# Recognizing a Nocardia VapC toxin with a minibinder

Hydrophobic side chains and charged groups lie close together on this type II toxin-antitoxin system VapC family toxin from Nocardia. A binder has to cover the former, accommodate the latter and find partners for the backbone hydrogen-bonding groups it buries. All structures and binding effects described here were predicted by a model, and none is an experimental finding.

Target sequence: MVLDCFRATRQAGQWLSVITLGELRRGVTLLRRRGDNPRADRLDAAISDIESRYSDRILPVTADVARAWSRLSAPSIDMADGLIAATALTHGLAVVTRNVEDFEDTAALIVNPFAIRSAGVEGA

Starting binder: SEEEEKEVAFYEKKAKELEEEIKKLEEKNKDDEDFKKLSKLAKEFLSIINSPLFKNINSPKGRAILAIILTYLALKLLKAYKGEDDDE

Structure prediction before any mutation:
Amino acid sequence: MVLDCFRATRQAGQWLSVITLGELRRGVTLLRRRGDNPRADRLDAAISDIESRYSDRILPVTADVARAWSRLSAPSIDMADGLIAATALTHGLAVVTRNVEDFEDTAALIVNPFAIRSAGVEGA
Amino acid sequence: SEEEEKEVAFYEKKAKELEEEIKKLEEKNKDDEDFKKLSKLAKEFLSIINSPLFKNINSPKGRAILAIILTYLALKLLKAYKGEDDDE
Repeated sequence: MVLDCFRATRQAGQWLSVITLGELRRGVTLLRRRGDNPRADRLDAAISDIESRYSDRILPVTADVARAWSRLSAPSIDMADGLIAATALTHGLAVVTRNVEDFEDTAALIVNPFAIRSAGVEGA
Repeated sequence: SEEEEKEVAFYEKKAKELEEEIKKLEEKNKDDEDFKKLSKLAKEFLSIINSPLFKNINSPKGRAILAIILTYLALKLLKAYKGEDDDE
């Protein structure tokens, strides 16, 4: 079932921001620095598995992304979320997130897949 | 189509099941600040897609598929953090 969803999105083209992976791996680094190596190892393995699923579909922070980031109209957005939104804007993609309010002042297209079903039908 | 409606219902059911697992983990770990930070990040785990399937990203099917993927990835990270309370 979940494998079927991954297969469908693989054919459709799904991407990750390198910022998302960086934030996750920073968590591993902090666990290792506290000496919690069993937890760090487990989290590292899970992140590596996710990264391998998207190996050719991780979007970097380029100069164009940085320029888009500098033009964002969301003054309270934290830098990581801003760079993710800027990445989406640069490539004409949507940000898929449950936390729509974190991105609401950006120009990026935001999709909350948990929103009410009828409210999500526009292009059908 | 009736076929699409069956697919959406199937995917929405799976997404709800996965979300219930997240809620259980969040309840068990309410006092763990590092877990709370990971849970927030995992729920904001961003997959950005513009493709034939995701041109209909507001379609019920597209949204259901994204919900499953986002929830599954979040659960994978959270269970790894806790050492897998998941009974396989």

The 88-residue binder presented three helices and a short strand flanked by loops. The strand lay among nonpolar target residues, including Leu16, Ile84 and Val95, while the third helix reached from target Pro113 to Leu24.

## Lys43Leu + Phe45Ile

Against the target, the Lys43Leu + Phe45Ile form was predicted to outperform the starting binder. Loop residue Lys43 had faced the like charge of target Arg98, whereas leucine packed against that arginine, plausibly relieving repulsion. In the strand, Ile45 kept phenylalanine's contacts with target Leu16, Thr20, Leu24 and Ile50. Both mutations were carried forward, their separate contributions unknown.

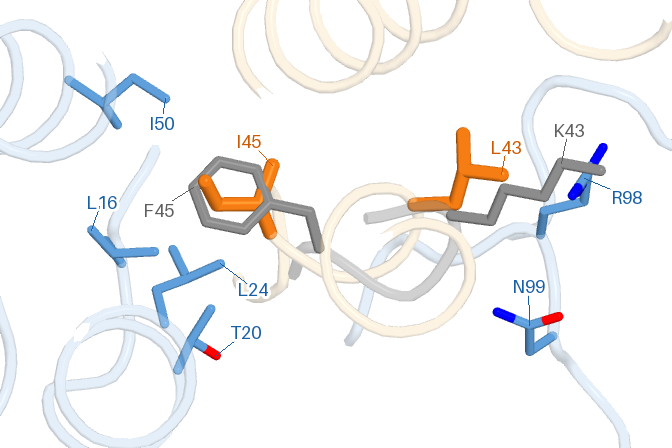
Lys43Leu and Phe45Ile near target Arg98, Leu16 and Leu24, with old side chains gray, new ones orange and target residues blue. These views use one predicted model apiece and draw its polar contacts as dashes; some don't hold up in repeat predictions, and the text doesn't count them.

## Leu38Tyr + Leu73Ile

With Leu38Tyr + Leu73Ile, the binder was expected to bind far worse than the best design so far. In the second helix, Tyr38 retained leucine's contact with target Leu43 and added a hydrogen bond to the target's Leu24 backbone. In the third, Ile73 exchanged target Phe6 for Tyr54. The bulkier tyrosine may have fitted poorly despite its new bond. Neither mutation was kept.

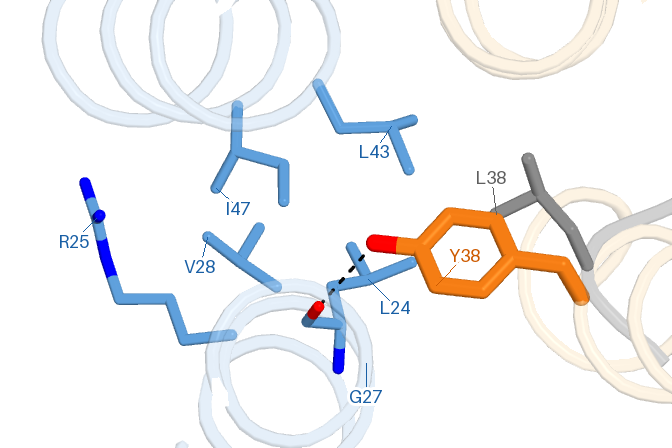
Leu38Tyr beside target Leu24 and Leu43.

## Lys14Arg + Lys82Gln

The predicted verdict on Lys14Arg + Lys82Gln was an equivalent binder. Arg14, in the first helix, packed on target Met1 as lysine had. Gln82 removed a positive charge near target Arg39, but binder Tyr81 lost its side-chain hydrogen bond to that arginine. The pair was not adopted.

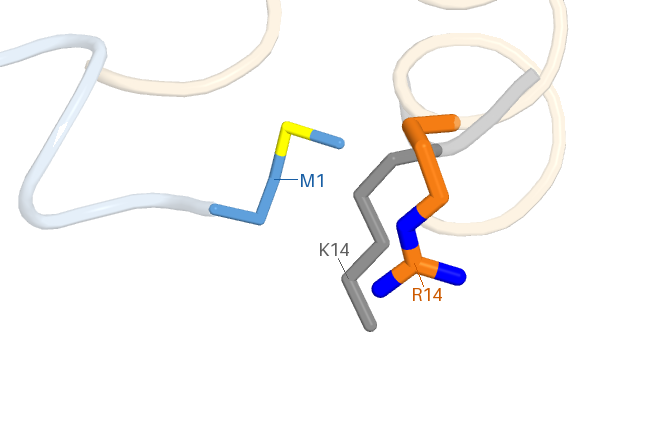
Lys14Arg beside target Met1.

## Leu73Trp + Lys76Asn

The Leu73Trp + Lys76Asn variant was dropped, with much poorer predicted binding. Leu73 had packed on target Phe6 and Ile50, and Lys76 had formed a salt bridge with target Asp49. The variant could not be placed reliably, so crowding by tryptophan and loss of the ion pair remained conjectures.

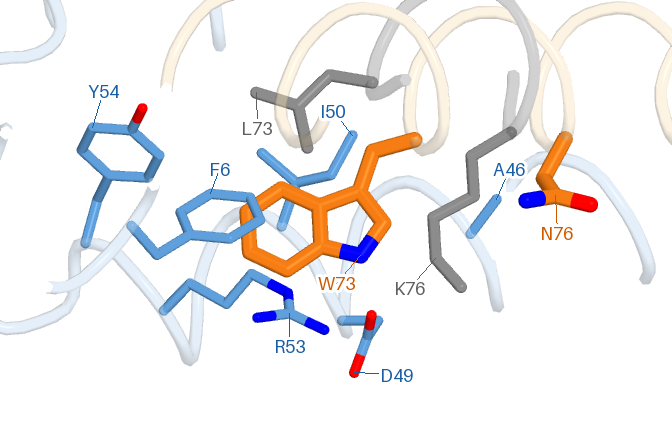
Leu73Trp and Lys76Asn laid onto the earlier design's pose, near target Phe6, Asp49 and Ile50.

## Ile45Trp + Leu73Ile

According to the prediction, Ile45Trp + Leu73Ile bound about as well as the best design so far, which stayed in place. Trp45 kept isoleucine's partners, reached target Leu21 and hydrogen-bonded to the target's Ser17 backbone, while Ile73 lost target Phe6. The tolerance of Ile73 here pointed to Tyr38 as the earlier liability, unless tryptophan had masked a cost.

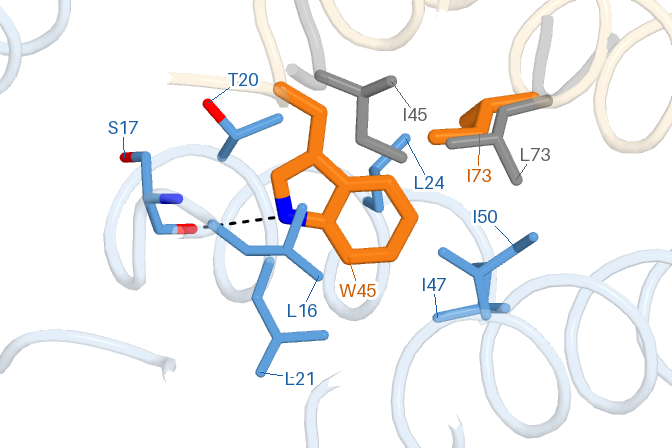
Ile45Trp and Leu73Ile near target Ser17, Leu21 and Ile50.

## Ile49Thr + Asn50Tyr

Taken together, Ile49Thr + Asn50Tyr appeared to favor binding in the model. In the loop after the strand, Ile49 had packed on target Gln14 and Val96; threonine instead hydrogen-bonded to target Trp15, and its backbone pairing moved from target Ala94 to Gly13. Tyr50 traded target Leu93 for Leu109 and paired with the target's Gly92 backbone. A small polar residue beside an aromatic one may have suited this edge, and both were retained.

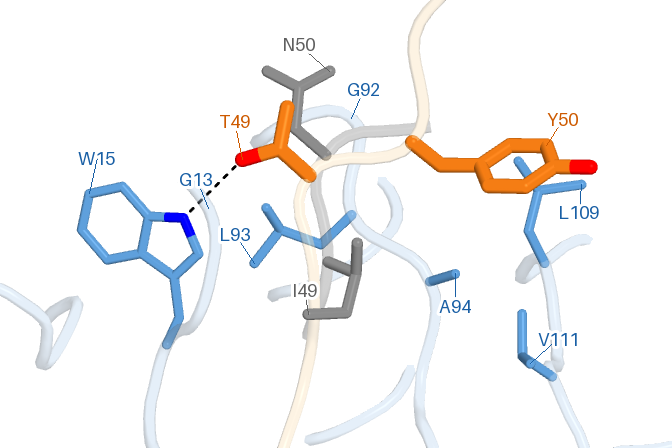
Ile49Thr and Asn50Tyr near target Gly13, Trp15, Gly92 and Leu109.

## Glu44Ala + Leu46Val

The Glu44Ala + Leu46Val form performed worse in the prediction than the best design so far and was discarded. Ala44 kept contact with target Phe103 while removing a negative charge near target Asp81 and Asp102, seemingly a helpful change. However, strand residue Leu46 had packed on target Gln14 and Val96, and the shorter valine only grazed them, probably the larger effect.

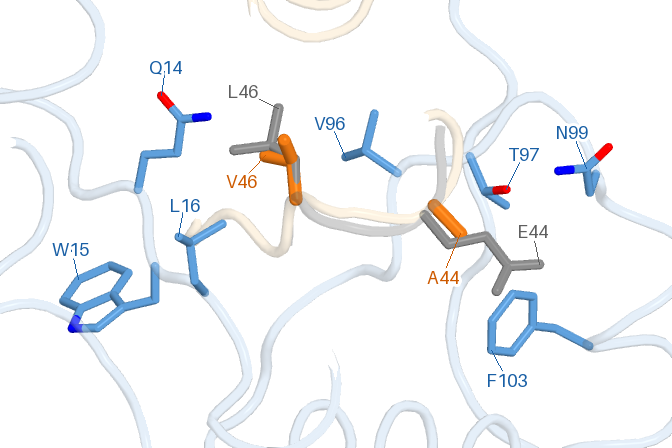
Glu44Ala and Leu46Val near target Gln14, Val96 and Phe103.

## Ile48Asp + Lys82Tyr

With Ile48Asp + Lys82Tyr, the binder was expected to bind about equally well. Ile48 had packed on target Val96 and paired with the target's Ala94 backbone; aspartate instead hydrogen-bonded to target Gly13 and Trp15, perhaps compensating. Tyr82, like lysine, hardly met target Arg42. Neither was carried forward.

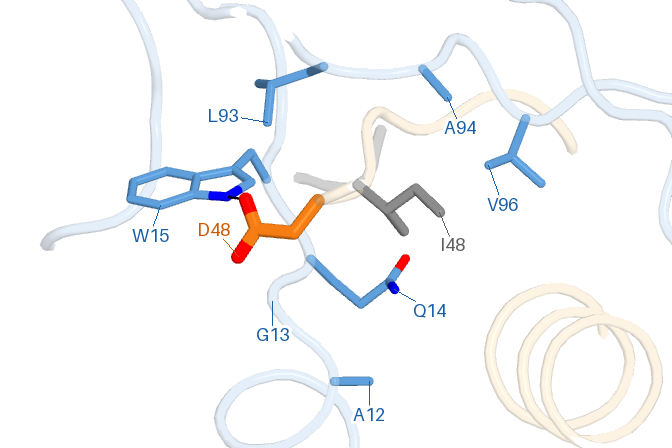
Ile48Asp near target Gly13, Trp15 and Val96.

## Tyr11Glu + Leu46Val

For Tyr11Glu + Leu46Val, the computed verdict was an impaired binder. Glu11, in the first helix, gave up tyrosine's packing on target Phe6 and found no lasting partner. Val46 again lost leucine's packing and its backbone bond to target Val96. The recurrence implicated valine, although Glu11 may have contributed. Both were set aside.

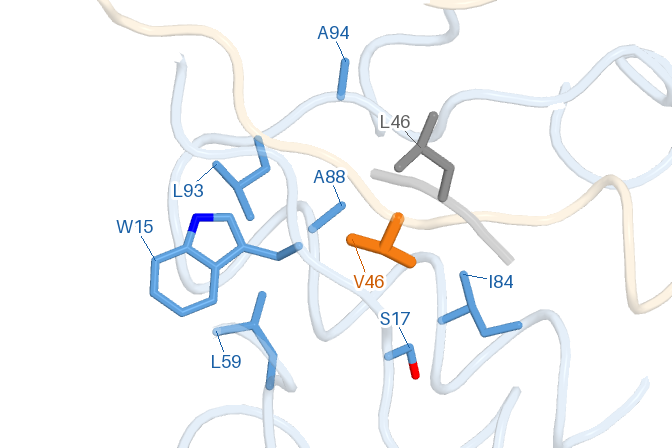
Leu46Val near target Trp15, Leu93 and Ala94.

## Ser47Ala + Leu66Trp

The Ser47Ala + Leu66Trp variant was dropped, with weaker predicted binding. Ser47 had paired with the target's Trp15 backbone and packed on target Leu93, both of which alanine merely brushed. In the third helix, Leu66 had lightly touched target Val111 and Pro113, whereas tryptophan packed on target Thr9 and Gln14. Either mutation could have unsettled the strand.

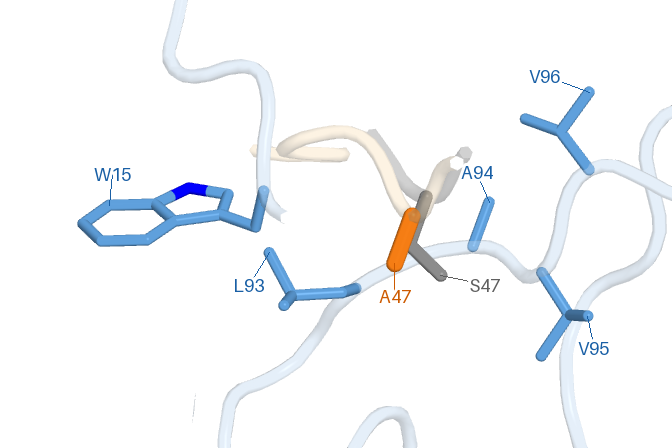
Ser47Ala near target Trp15 and Leu93.

## Phe54Leu + Ala67Pro

According to the prediction, Phe54Leu + Ala67Pro bound far worse than the best design so far, and was rejected. Loop residue Leu54 lost phenylalanine's faint contact with target Ala12. Pro67 kept alanine's contact with target Pro113 but not Phe114. Proline lacks a backbone hydrogen-bond donor and may have distorted the third helix.

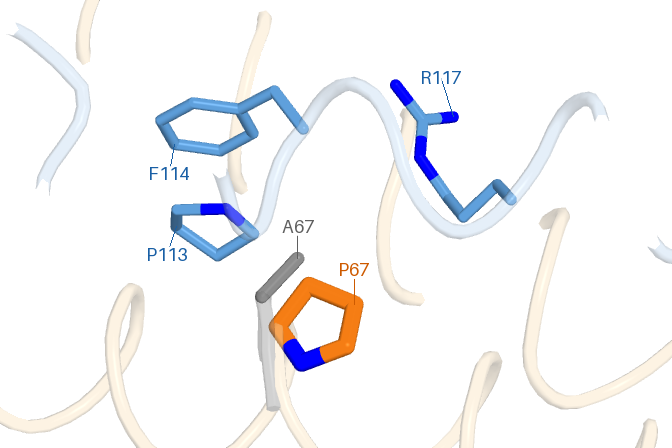
Ala67Pro beside target Pro113 and Phe114.

## Leu41Ala + Glu44Val

As a pair, Leu41Ala + Glu44Val appeared to favor binding in the model, and both were kept. In the second helix, Ala41 retained target Glu23 but released Thr20 and Leu24. Val44 packed on target Ile84 rather than Phe103 and removed the charge near target Asp81 and Asp102, while binder Ile45 switched its backbone pairing from target Ser17 to Val96. Relief of repulsion was a plausible but unisolated cause, since Ala44 had removed the same charge in a poorer design.

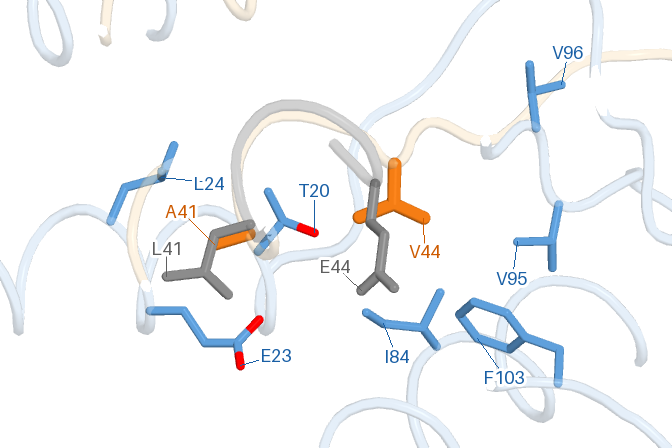
Leu41Ala and Glu44Val near target Glu23, Ile84 and Phe103.

## Lys28Glu + Tyr72Phe

The Lys28Glu + Tyr72Phe form was predicted to perform on a par with the best design so far and was not adopted. Binder position 28 had no persistent target contact with either charge. Phe72 preserved tyrosine's packing on target Val2 and Phe6 and added Leu3, suggesting that the hydroxyl was dispensable.

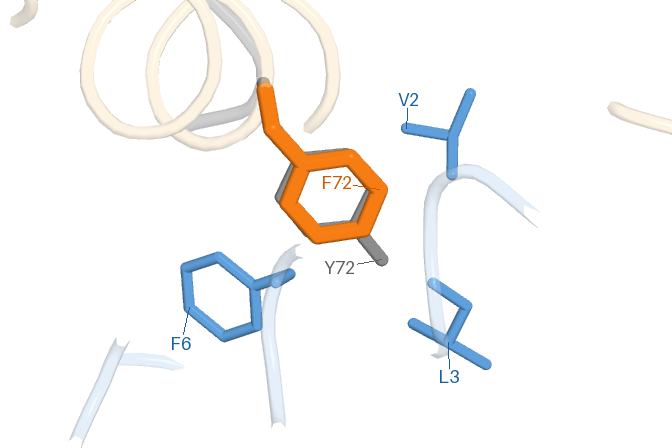
Tyr72Phe against target Val2, Leu3 and Phe6.

## Leu46Asn + Ser51Leu

With Leu46Asn + Ser51Leu, the binder was expected to bind far worse. Leu46 had by now settled against target Trp15, Thr87, Leu93 and Val95, a largely nonpolar setting that asparagine scarcely engaged. Loop residue Leu51 packed more fully on target Ala12 than serine had, but this probably could not offset the lost anchor. Both were discarded.

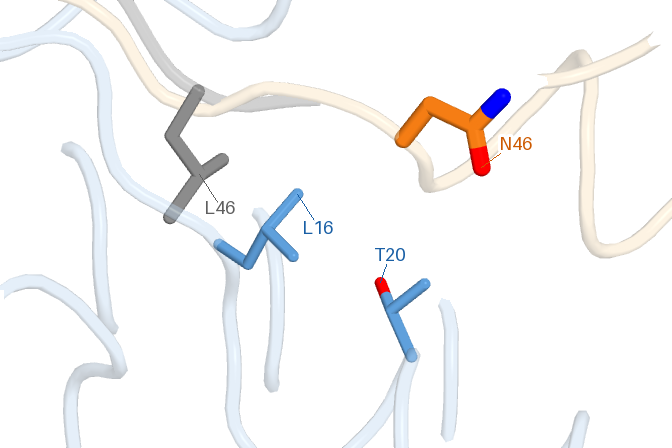
Leu46Asn near target Leu16 and Thr20, with the old binder laid onto the new pose.

## Ser47Gln + Thr49Trp

The predicted verdict on Ser47Gln + Thr49Trp was an impaired binder, so neither was retained. Gln47 kept serine's hydrogen bonds to target Gln14 and Ala94 and added bonds to the target backbone at Ala12 and Gly13. Trp49 packed on target Ala94, Leu109 and Val111, where threonine had made little contact. These added contacts did not explain the decline.

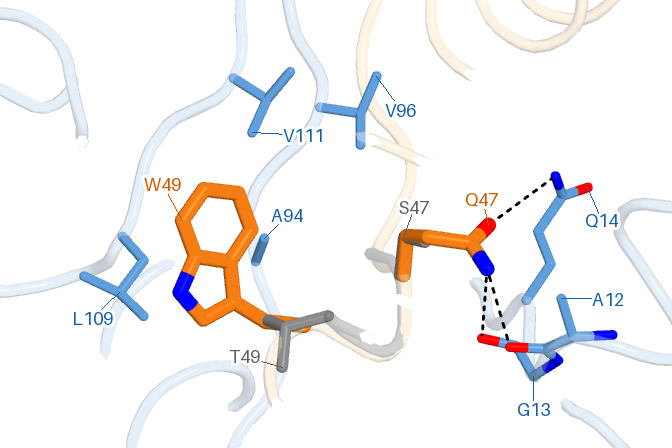
Ser47Gln and Thr49Trp near target Gln14, Ala94 and Leu109.

## Lys14Arg + Ala67Pro

The Lys14Arg + Ala67Pro variant was dropped, with poorer modelled binding. Arg14 lost lysine's contact with target Val2, while Pro67 still touched target Pro113 and Phe114. Because arginine had been tolerated earlier, helix strain from proline was the likelier cause.

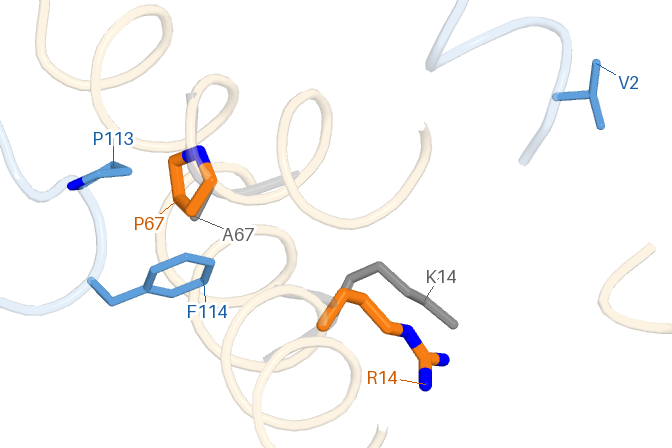
Lys14Arg and Ala67Pro near target Val2, Pro113 and Phe114.

## Leu38Met + Lys82Phe

According to the prediction, Leu38Met + Lys82Phe bound far worse than the best design so far, and was rejected. Met38 still packed on target Leu43, and Phe82 removed the charge near target Arg39. Binder Tyr81 lost its side-chain hydrogen bond to that arginine, but this had been tolerated before. The contacts left the drop unexplained, although earlier results cast more suspicion on position 38.

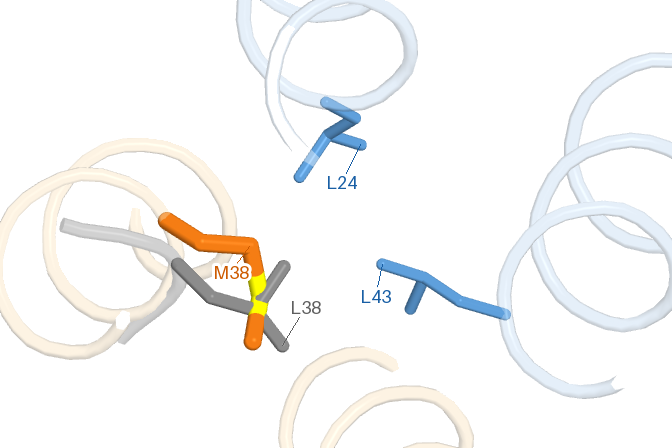
Leu38Met beside target Leu24 and Leu43.

## What the predictions favor

The best design overall carried Leu41Ala + Lys43Leu + Glu44Val + Phe45Ile + Ile49Thr + Asn50Tyr. It was predicted to bind far better than the starting binder, with a confidently modelled interface.

Final binder: SEEEEKEVAFYEKKAKELEEEIKKLEEKNKDDEDFKKLSKAALVILSITYSPLFKNINSPKGRAILAIILTYLALKLLKAYKGEDDDE

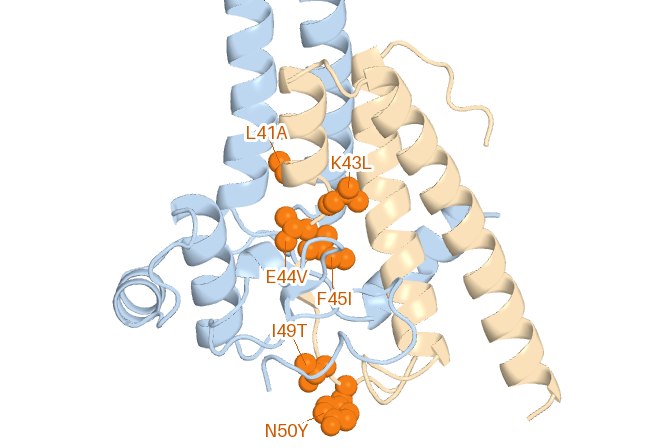
The final complex, with the target pale blue, the binder pale orange and side chains that differ from the start as orange spheres.

The predictions favored a binder strand whose backbone paired with target Trp15, Ala94 and Val96, with hydrophobic Ile45, leucine at 46 and serine at 47. Before the strand, they favored small Ala41 and nonpolar residues at 43 and 44 over charges matching target Arg98, Asp81 and Asp102. After it, Thr49 with Tyr50 was preferred, although neither remained a prominent contact.

Along the helices, the predictions favored leucine at binder position 38, alanine at 67 against target Pro113 and Phe114, an aromatic ring at 72 and an aliphatic side chain at 73. Binder Leu77 and Tyr81, never varied, also contributed packing.

Since every mutation came with a partner, the cautions were inferences. The firmest were against shorter or polar residues at 46, proline at 67 and replacement of Leu38, while Trp73 with Asn76 was also strongly disfavored. Added bulk or hydrogen bonds were no reliable guide to better predicted binding.